# Fitting a minibinder to an antibiotic biosynthesis monooxygenase

How does a small helical protein grip a surface that is part oily and part charged? On this antibiotic biosynthesis monooxygenase from Roseobacteraceae, the site mixes aromatic and aliphatic side chains with lysines, glutamates and glycine backbone. A binder must cover the nonpolar parts without stranding polar groups away from water.

Target sequence: MILEIVRITVKEGTGDAFVQAMDEAMPLFKATEGCHGIEVLRSFEHPRHYFCLVKWDDVEAHTEKFQKSPDYKKLFNLIGATIEGEIETSHCEFLLRST

Starting binder, 84 residues: SERERRLAAQYEELMEEVYAALAEWVDDPDDVETFIRAFEDVFKRAEDAGNDDAARNLRAIFFFIKPALSDKDAEFIERFMRNN

This is the structural model for those sequences.
């Protein structure tokens, strides 16, 4: 189990549209083998910065199953118009958890 | 300024064209060549006009879709953008 963390900057004034598009995109993630959930967060400090947190079995479930699927192109078609600049992605290991 | 308004209008036009080409590729995934040609045309028009905002956003779009491309096709577009 790993966490994908993606920081996305959206175009000025498109935040609501991005959230709506991500809501429509959630089934694409849930349908992917090895996906265990997705959360979408908005930064308080940088209101145009959004974070997508996706739990995967492993990195390959993201990079080889989801990103290589037709659903990945559908994802871009849903959110691409709202995105400004490059997306920053990290795959993270869970090390510590507190209740 | 008039130049800034012209470049902003071009930016929107070029983005509409690349998003339309992407939507067509989603519907016909075997025809990546048509998408590549559309992307190259849009990118060259941005560069030729000196539309730095459009060129920057087109590079970001490519980075997003790169995982969906073959290594060969991705390398071809990267070389095109570097050499233009």
């Amino acid at each position: 189990m790993i966490l994908e963390i993606v920081r996305i900057t959206v175009k000025e004034g498109t935040g609501d549209a991005f959230v709506q598009a991500m809501d429509e995109a959630m089934p694409l993630f849930k349908a992917t083998e090895g996906c265990h959930g997705i959360e979408v967060l908005r930064s308080f400090e940088h209101p145009r910065h959004y974070f997508c947190l996706v739990k995967w079995d492993d990195v390959e479930a993201h990079t080889e199953k989801f990103q290589k699927s037709p659903d990945y192109k559908k994802l871009f078609n849903l959110i691409g118009a709202t995105i400004e600049g490059e997306i920053e992605t990290s795959h993270c290991e869970f090390l510590l958890r507190s209740t | 300024s008039e130049r800034e308004r012209r470049l902003a209008a071009q930016y929107e036009e070029l983005m509409e064209e690349v998003y339309a080409a992407l939507a067509e590729w989603v519907d016909d995934p075997d025809d990546v060549e048509t998408f590549i040609r559309a992307f190259e045309d849009v990118f060259k028009r941005a560069e030729d006009a000196g539309n730095d905002d459009a060129a920057r956003n087109l590079r970001a779009i490519f980075f997003f879709i790169k995982p969906a491309l073959s290594d060969k096709d991705a390398e071809f577009i990267e070389r095109f953008m570097r050499n233009n």

The binder's first helix (Tyr19, Leu22, Trp25, Val26) and third helix (Ala60, Ile61, Phe64, Ile65, Pro67, Ala68) form most of the interface. Each variant is made from the best binder so far, the working design, and compared with it. All structures and binding effects here are computed, not measured, and may be mistaken.

## Tyrosine 19 to methionine

For this variant, we'd expect binding on par with the working design's. Tyr19 lies against target Phe76, Gly80 and Ala81 and hydrogen-bonds to the Gly80 backbone. Methionine gives up that bond and Ala81 but reaches target Asn77, so the hydroxyl seems dispensable. Tyrosine stays.

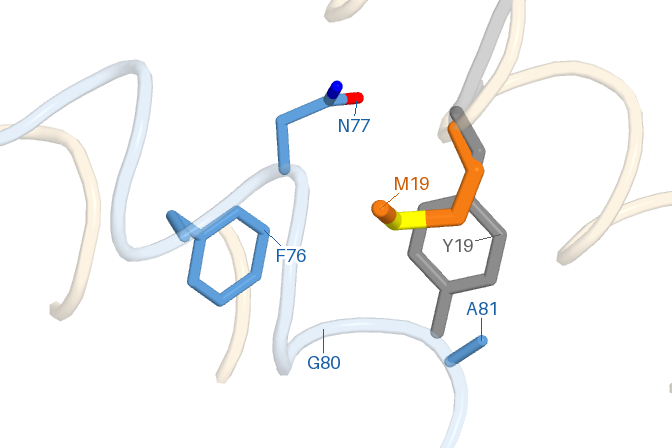
Tyrosine 19 to methionine beside target Phe76, Asn77, Gly80 and Ala81, with the old side chain gray, the new one orange and the target blue. Each close-up shows one of several predicted models, with close polar atoms joined by dashes; the discussion ignores those that don't recur across predictions.

## Glutamate 12 to aspartate, glutamate 16 to alanine, tyrosine 19 to histidine

With these installed, the binder is predicted to be equivalent. The shorter Asp12 loses a salt bridge to target Lys11, and position 16 makes no lasting contact either way. His19 covers the same residues as tyrosine, without the hydrogen bond. Effects could be cancelling, and none of the mutations is kept.

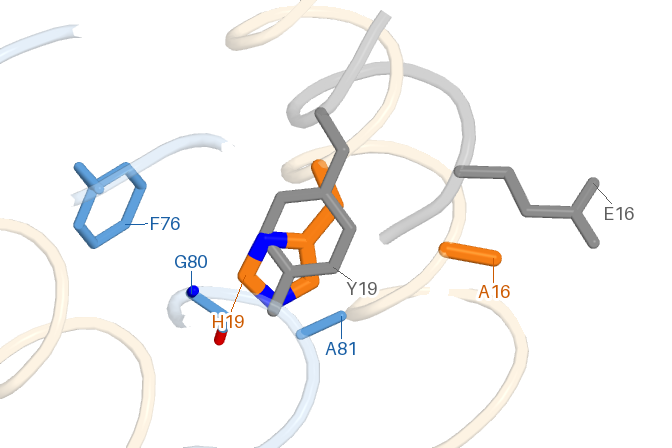
Tyrosine 19 to histidine and glutamate 16 to alanine, with target Phe76, Gly80 and Ala81.

## Tryptophan 25 to aspartate, valine 26 to tryptophan

This pair leaves an equally good binder in the model. Asp25 lets go of target Lys73, while Trp26 touches that lysine but, unlike valine, misses Lys74. One indole may stand in for the other against the lysine's hydrocarbon stem. The working design is unchanged.

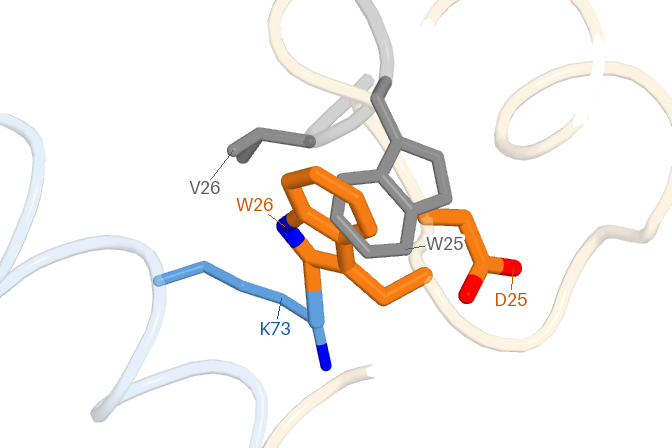
Valine 26 to tryptophan and tryptophan 25 to aspartate near target Lys73, with the old binder laid onto the new pose.

## Asparagine 57 to phenylalanine

This variant is computed to be a weaker binder than the working design. Asn57, in the third helix, only grazes target Ile83 and Glu84, and with phenylalanine no reliable complex emerges. A bulky nonpolar ring may fit poorly beside this polar loop. Asparagine stays.

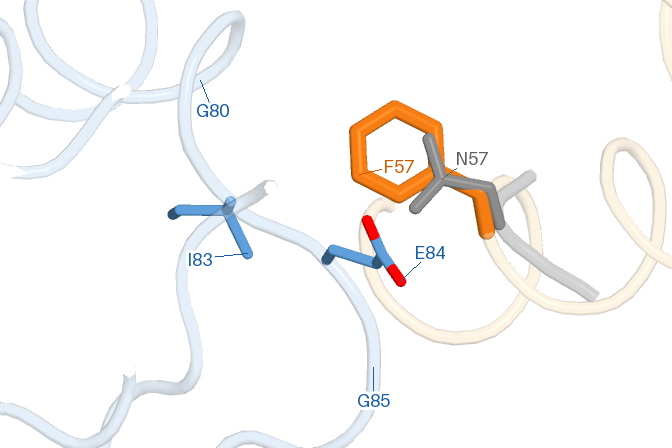
Asparagine 57 to phenylalanine, with target Gly80, Ile83, Glu84 and Gly85.

## Phenylalanine 64 to valine, proline 67 to glutamine

Here we'd expect weaker binding. Phe64 normally nestles among target Tyr72, Leu75, Phe76, Ile79, Ile83 and Ile87. Pro67 rests on target Gln67 and Tyr72, its backbone hydrogen-bonded to Lys68. The variant cannot be placed with confidence, and either mutation could be responsible. Both are dropped.

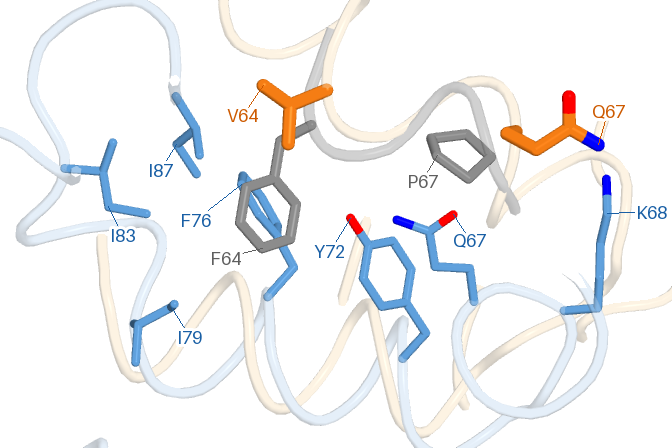
Phenylalanine 64 to valine and proline 67 to glutamine, laid onto the earlier pose, with target Gln67, Lys68, Tyr72, Phe76 and Ile87.

## Phenylalanine 64 to valine

With only this mutation, the modelled binder proves equivalent. Valine keeps the backbone hydrogen bond to target Tyr72 and still touches Phe76 and Ile87, though it leaves the rest of the hydrophobic pocket. That tolerance points to the loss of Pro67, alone or in combination, as the previous variant's problem. Phenylalanine stays.

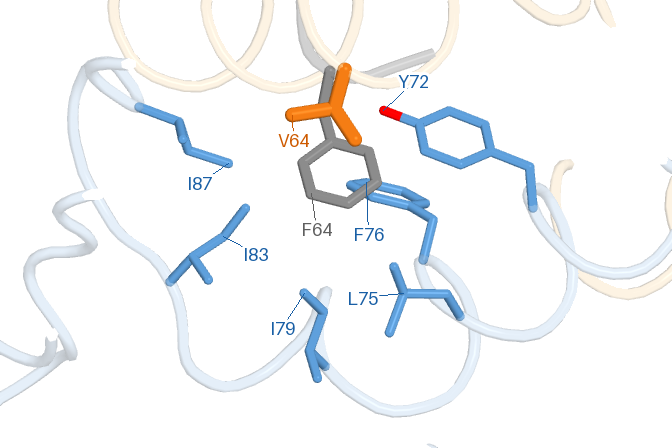
Phenylalanine 64 to valine among target Tyr72, Leu75, Phe76, Ile79, Ile83 and Ile87.

## Proline 67 to valine

This mutation leaves a weaker binder by prediction, with no dependable pose. Valine is nonpolar and similar in size, so proline probably supplies something more: a ring that restrains the backbone and fits against target Gln67 and Tyr72. Proline stays.

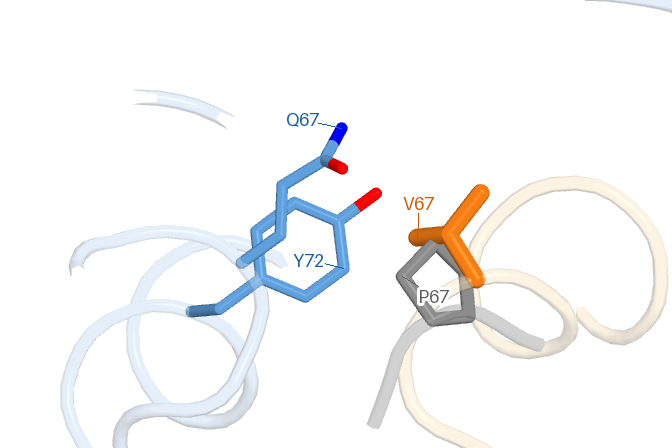
Proline 67 to valine beside target Gln67 and Tyr72.

## Leucine 22 to phenylalanine, phenylalanine 64 to tryptophan

This variant is predicted to bind far more strongly than the working design. Leu22 touches only target Phe76, whereas Phe22 also reaches Lys73. Trp64 occupies much the same pocket as before, minus Ile83. Elsewhere, binder Val26 meets target Asn77, Asn57 hydrogen-bonds to the target's Gly85 backbone, and Pro67 loses its bond to Lys68.

The larger rings plausibly fill the interface better, though their contributions cannot be separated. Both enter the working design.

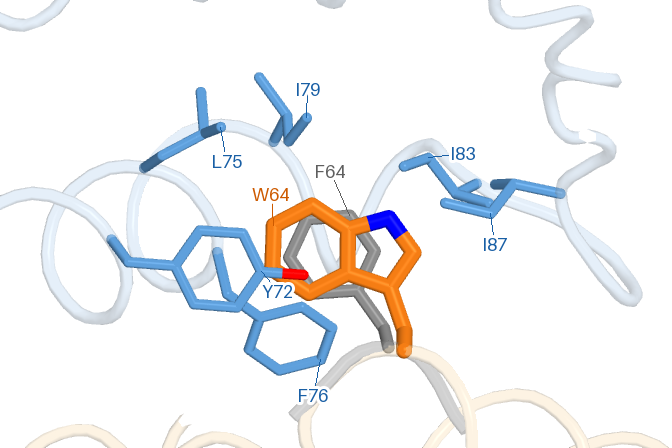
Phenylalanine 64 to tryptophan among target Tyr72, Leu75, Phe76, Ile79, Ile83 and Ile87.

## Alanine 60 to lysine, isoleucine 61 to leucine

For this pair, we'd expect much weaker binding. Ala60 sits against target Gly85 and Glu86. Lysine keeps only Gly85 and forms no salt bridge, while Leu61 touches target Phe76 just as isoleucine does. These small differences do not explain so large a loss. Neither mutation is kept.

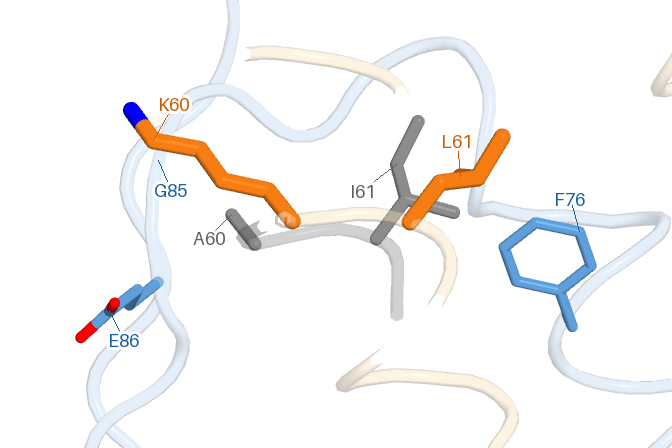
Alanine 60 to lysine and isoleucine 61 to leucine, with target Phe76, Gly85 and Glu86.

## Alanine 23 to valine, alanine 68 to leucine

With these installed, the binder is predicted to be markedly inferior. Position 23 only brushes target Asn77 in either form. Leu68 leans on target Tyr72 instead of Lys73, and binder Val26 loses Asn77. Extra bulk at either site may prevent close seating, and both alanines stay.

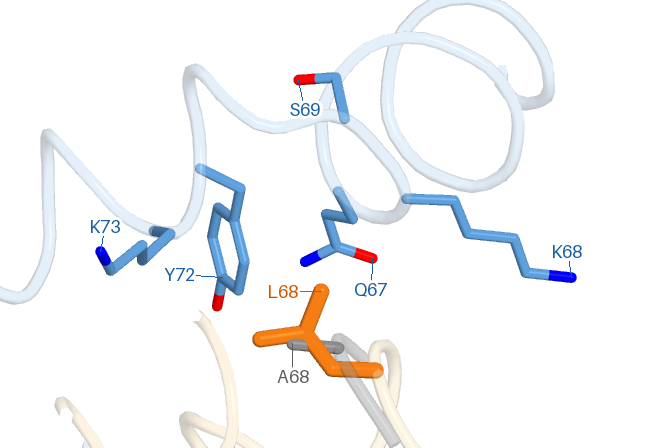
Alanine 68 to leucine, with target Gln67, Lys68, Ser69, Tyr72 and Lys73.

## Alanine 23 to serine, isoleucine 65 to methionine, proline 67 to tyrosine

These mutations leave a far weaker binder in the calculation, without a trustworthy pose. They alter the residues facing target Asn77, Phe76 and Tyr72 all at once. Losing proline is a likely contributor, given the valine result, but is not isolated here. All are discarded.

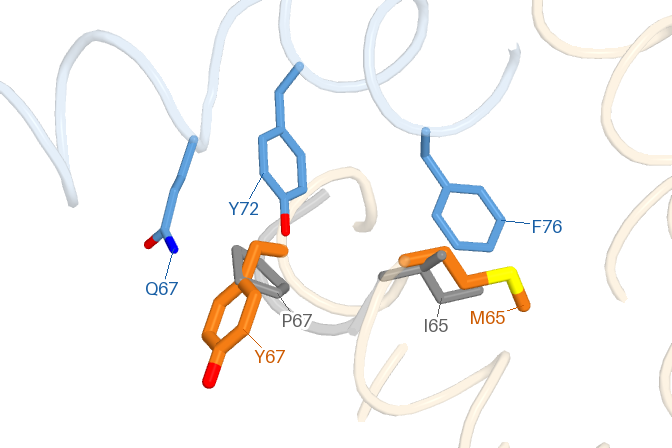
Proline 67 to tyrosine and isoleucine 65 to methionine, with target Gln67, Tyr72 and Phe76.

## Proline 67 to isoleucine

This variant is modelled as much weaker than the working design and has no convincing placement. As with valine, a branched hydrocarbon fails to replace proline against target Gln67 and Tyr72, again suggesting that shape matters more than greasiness. Proline stays.

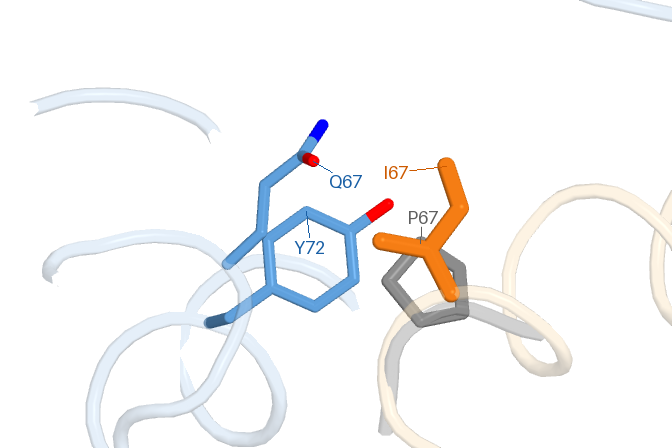
Proline 67 to isoleucine beside target Gln67 and Tyr72.

## Tyrosine 19 to histidine

For this variant, we'd expect stronger binding. Histidine keeps the packing on target Phe76, Gly80 and Ala81 and loses the hydrogen bond, so the contacts do not explain the gain. It joins the working design. The same mutation brought no net benefit earlier, with different companions and before the changes at 22 and 64, so context may matter.

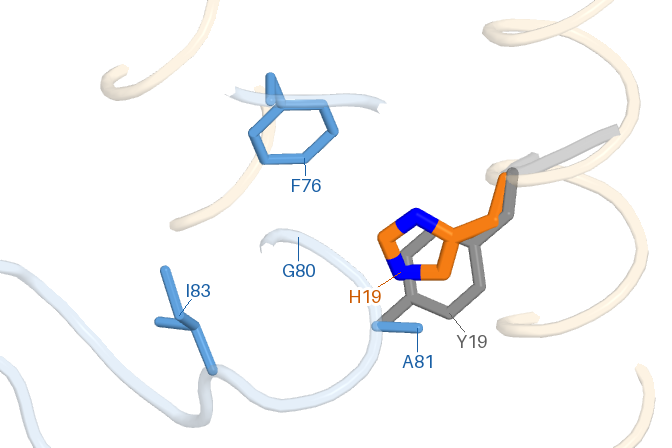
Tyrosine 19 to histidine, with target Phe76, Gly80, Ala81 and Ile83.

## Phenylalanine 63 to tyrosine, tryptophan 64 to phenylalanine, asparagine 83 to aspartate

With these installed, the binder is predicted to be superior. Tyr63 just reaches target Glu86, where phenylalanine had no stable contact. The restored Phe64 keeps the bond to target Tyr72 and most of the pocket, apart from Leu75. Binder position 83, in the fourth helix, stays off the interface.

No single mutation can be credited, but tryptophan is evidently not required, which hints that Phe22 mattered in the earlier gain. All three are carried forward.

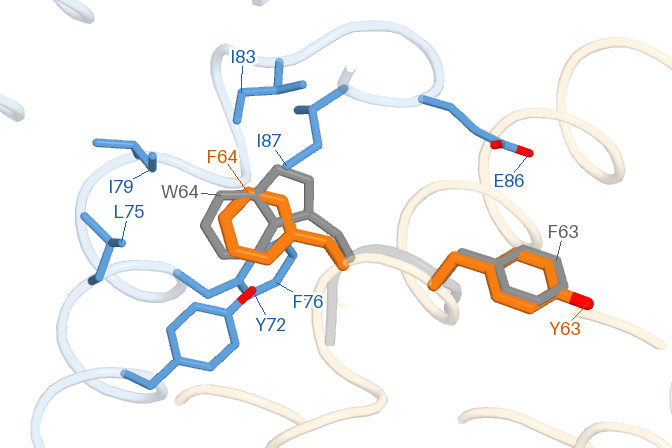
Tryptophan 64 to phenylalanine and phenylalanine 63 to tyrosine, with target Tyr72, Phe76, Ile79, Ile83, Glu86 and Ile87.

## Asparagine 57 to histidine, isoleucine 65 to valine, proline 67 to serine

This set leaves a much weaker predicted binder, in a shifted pose. His57 trades the hydrogen bond to target Gly85 for one to Gly80 and touches Lys11 and Ala81. Val65 loses target Phe76, Ser67 leaves Tyr72, and His19 slips off Gly80 and Ala81. New hydrogen bonds apparently cannot repay the lost packing, and the set is rejected.

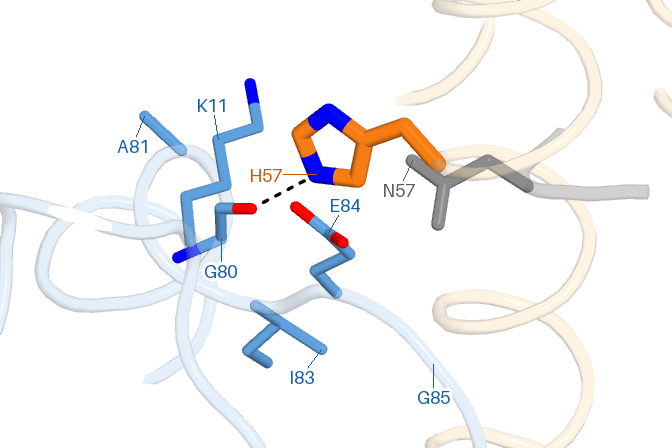
Asparagine 57 to histidine, with target Lys11, Gly80, Ala81, Ile83, Glu84 and Gly85.

## Phenylalanine 64 to proline

This variant is computed to bind far more weakly than the working design. Proline retains the backbone bond to target Tyr72 but packs only on Phe76 and Ile87, and binder Ile61 loses Phe76. Valine made the same contacts in the starting design without penalty, so distortion of the helix may matter more than lost bulk. Phenylalanine stays.

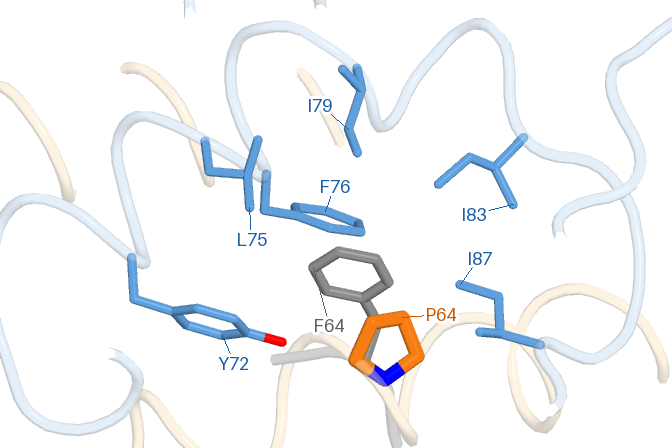
Phenylalanine 64 to proline among target Tyr72, Leu75, Phe76, Ile79, Ile83 and Ile87.

## Asparagine 57 to lysine, alanine 60 to valine, phenylalanine 64 to isoleucine

Here we'd expect far weaker binding. Lys57 gains a salt bridge to target Glu84 but forfeits the bond to Gly85. Val60 keeps alanine's partners, while Ile64 no longer packs on target Tyr72 or Ile79. An exposed salt bridge often yields little, and the loss cannot be pinned on one mutation. None is kept.

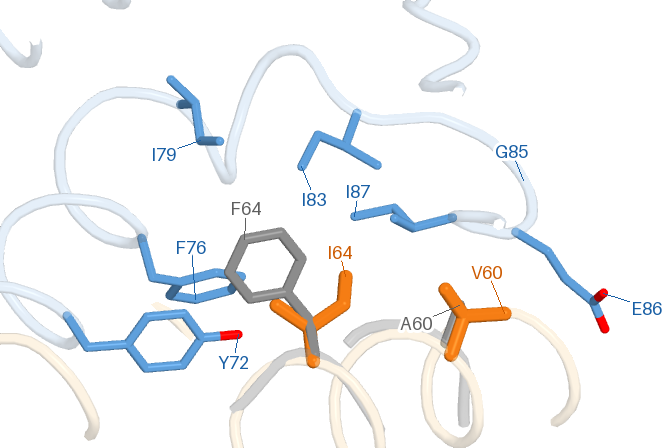
Phenylalanine 64 to isoleucine and alanine 60 to valine, with target Tyr72, Phe76, Ile79, Ile83, Gly85, Glu86 and Ile87.

## Alanine 23 to glycine, isoleucine 65 to lysine

With this pair installed, the binder is predicted to be greatly inferior, and its position is uncertain. Glycine may loosen the first helix, while lysine puts a charge where isoleucine covered target Phe76. Either could do harm, and both are dropped.

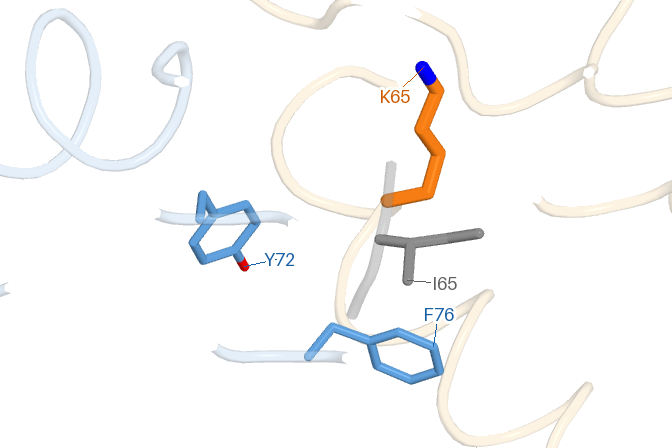
Isoleucine 65 to lysine near target Tyr72 and Phe76.

## The resulting design

The best design overall carries tyrosine 19 to histidine, leucine 22 to phenylalanine, phenylalanine 63 to tyrosine and asparagine 83 to aspartate. Its interface is modelled with confidence, and it is predicted to bind far better than the starting binder.

Final sequence: SERERRLAAQYEELMEEVHAAFAEWVDDPDDVETFIRAFEDVFKRAEDAGNDDAARNLRAIFYFIKPALSDKDAEFIERFMRDN

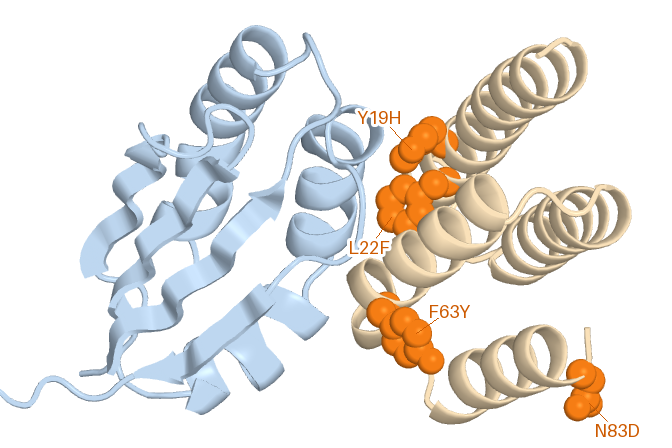
The final complex, with the target pale blue, the binder pale orange and side chains that differ from the start as orange spheres.

## What this target wants

The predictions favor enclosing target Phe76 with binder His19, Phe22, Ile61, Phe64 and Ile65: a compact ring at 19, an aromatic at 22 and nonpolar side chains at the rest. Position 64 also reaches into the hydrophobic pocket and bonds to target Tyr72 through its backbone. Phenylalanine and tryptophan both suit it, and valine is tolerated in the starting design.

Around this core, the models favor proline at 67 against target Tyr72, asparagine at 57 for the target's Gly85 backbone, and nonpolar cover for target Lys73 from positions 25, 26 and 68. Alanines at 23, 60 and 68 look safest, although each is changed only alongside other mutations.

They argue against replacing Pro67, putting proline at 64 or phenylalanine at 57, and giving up core packing for new polar contacts.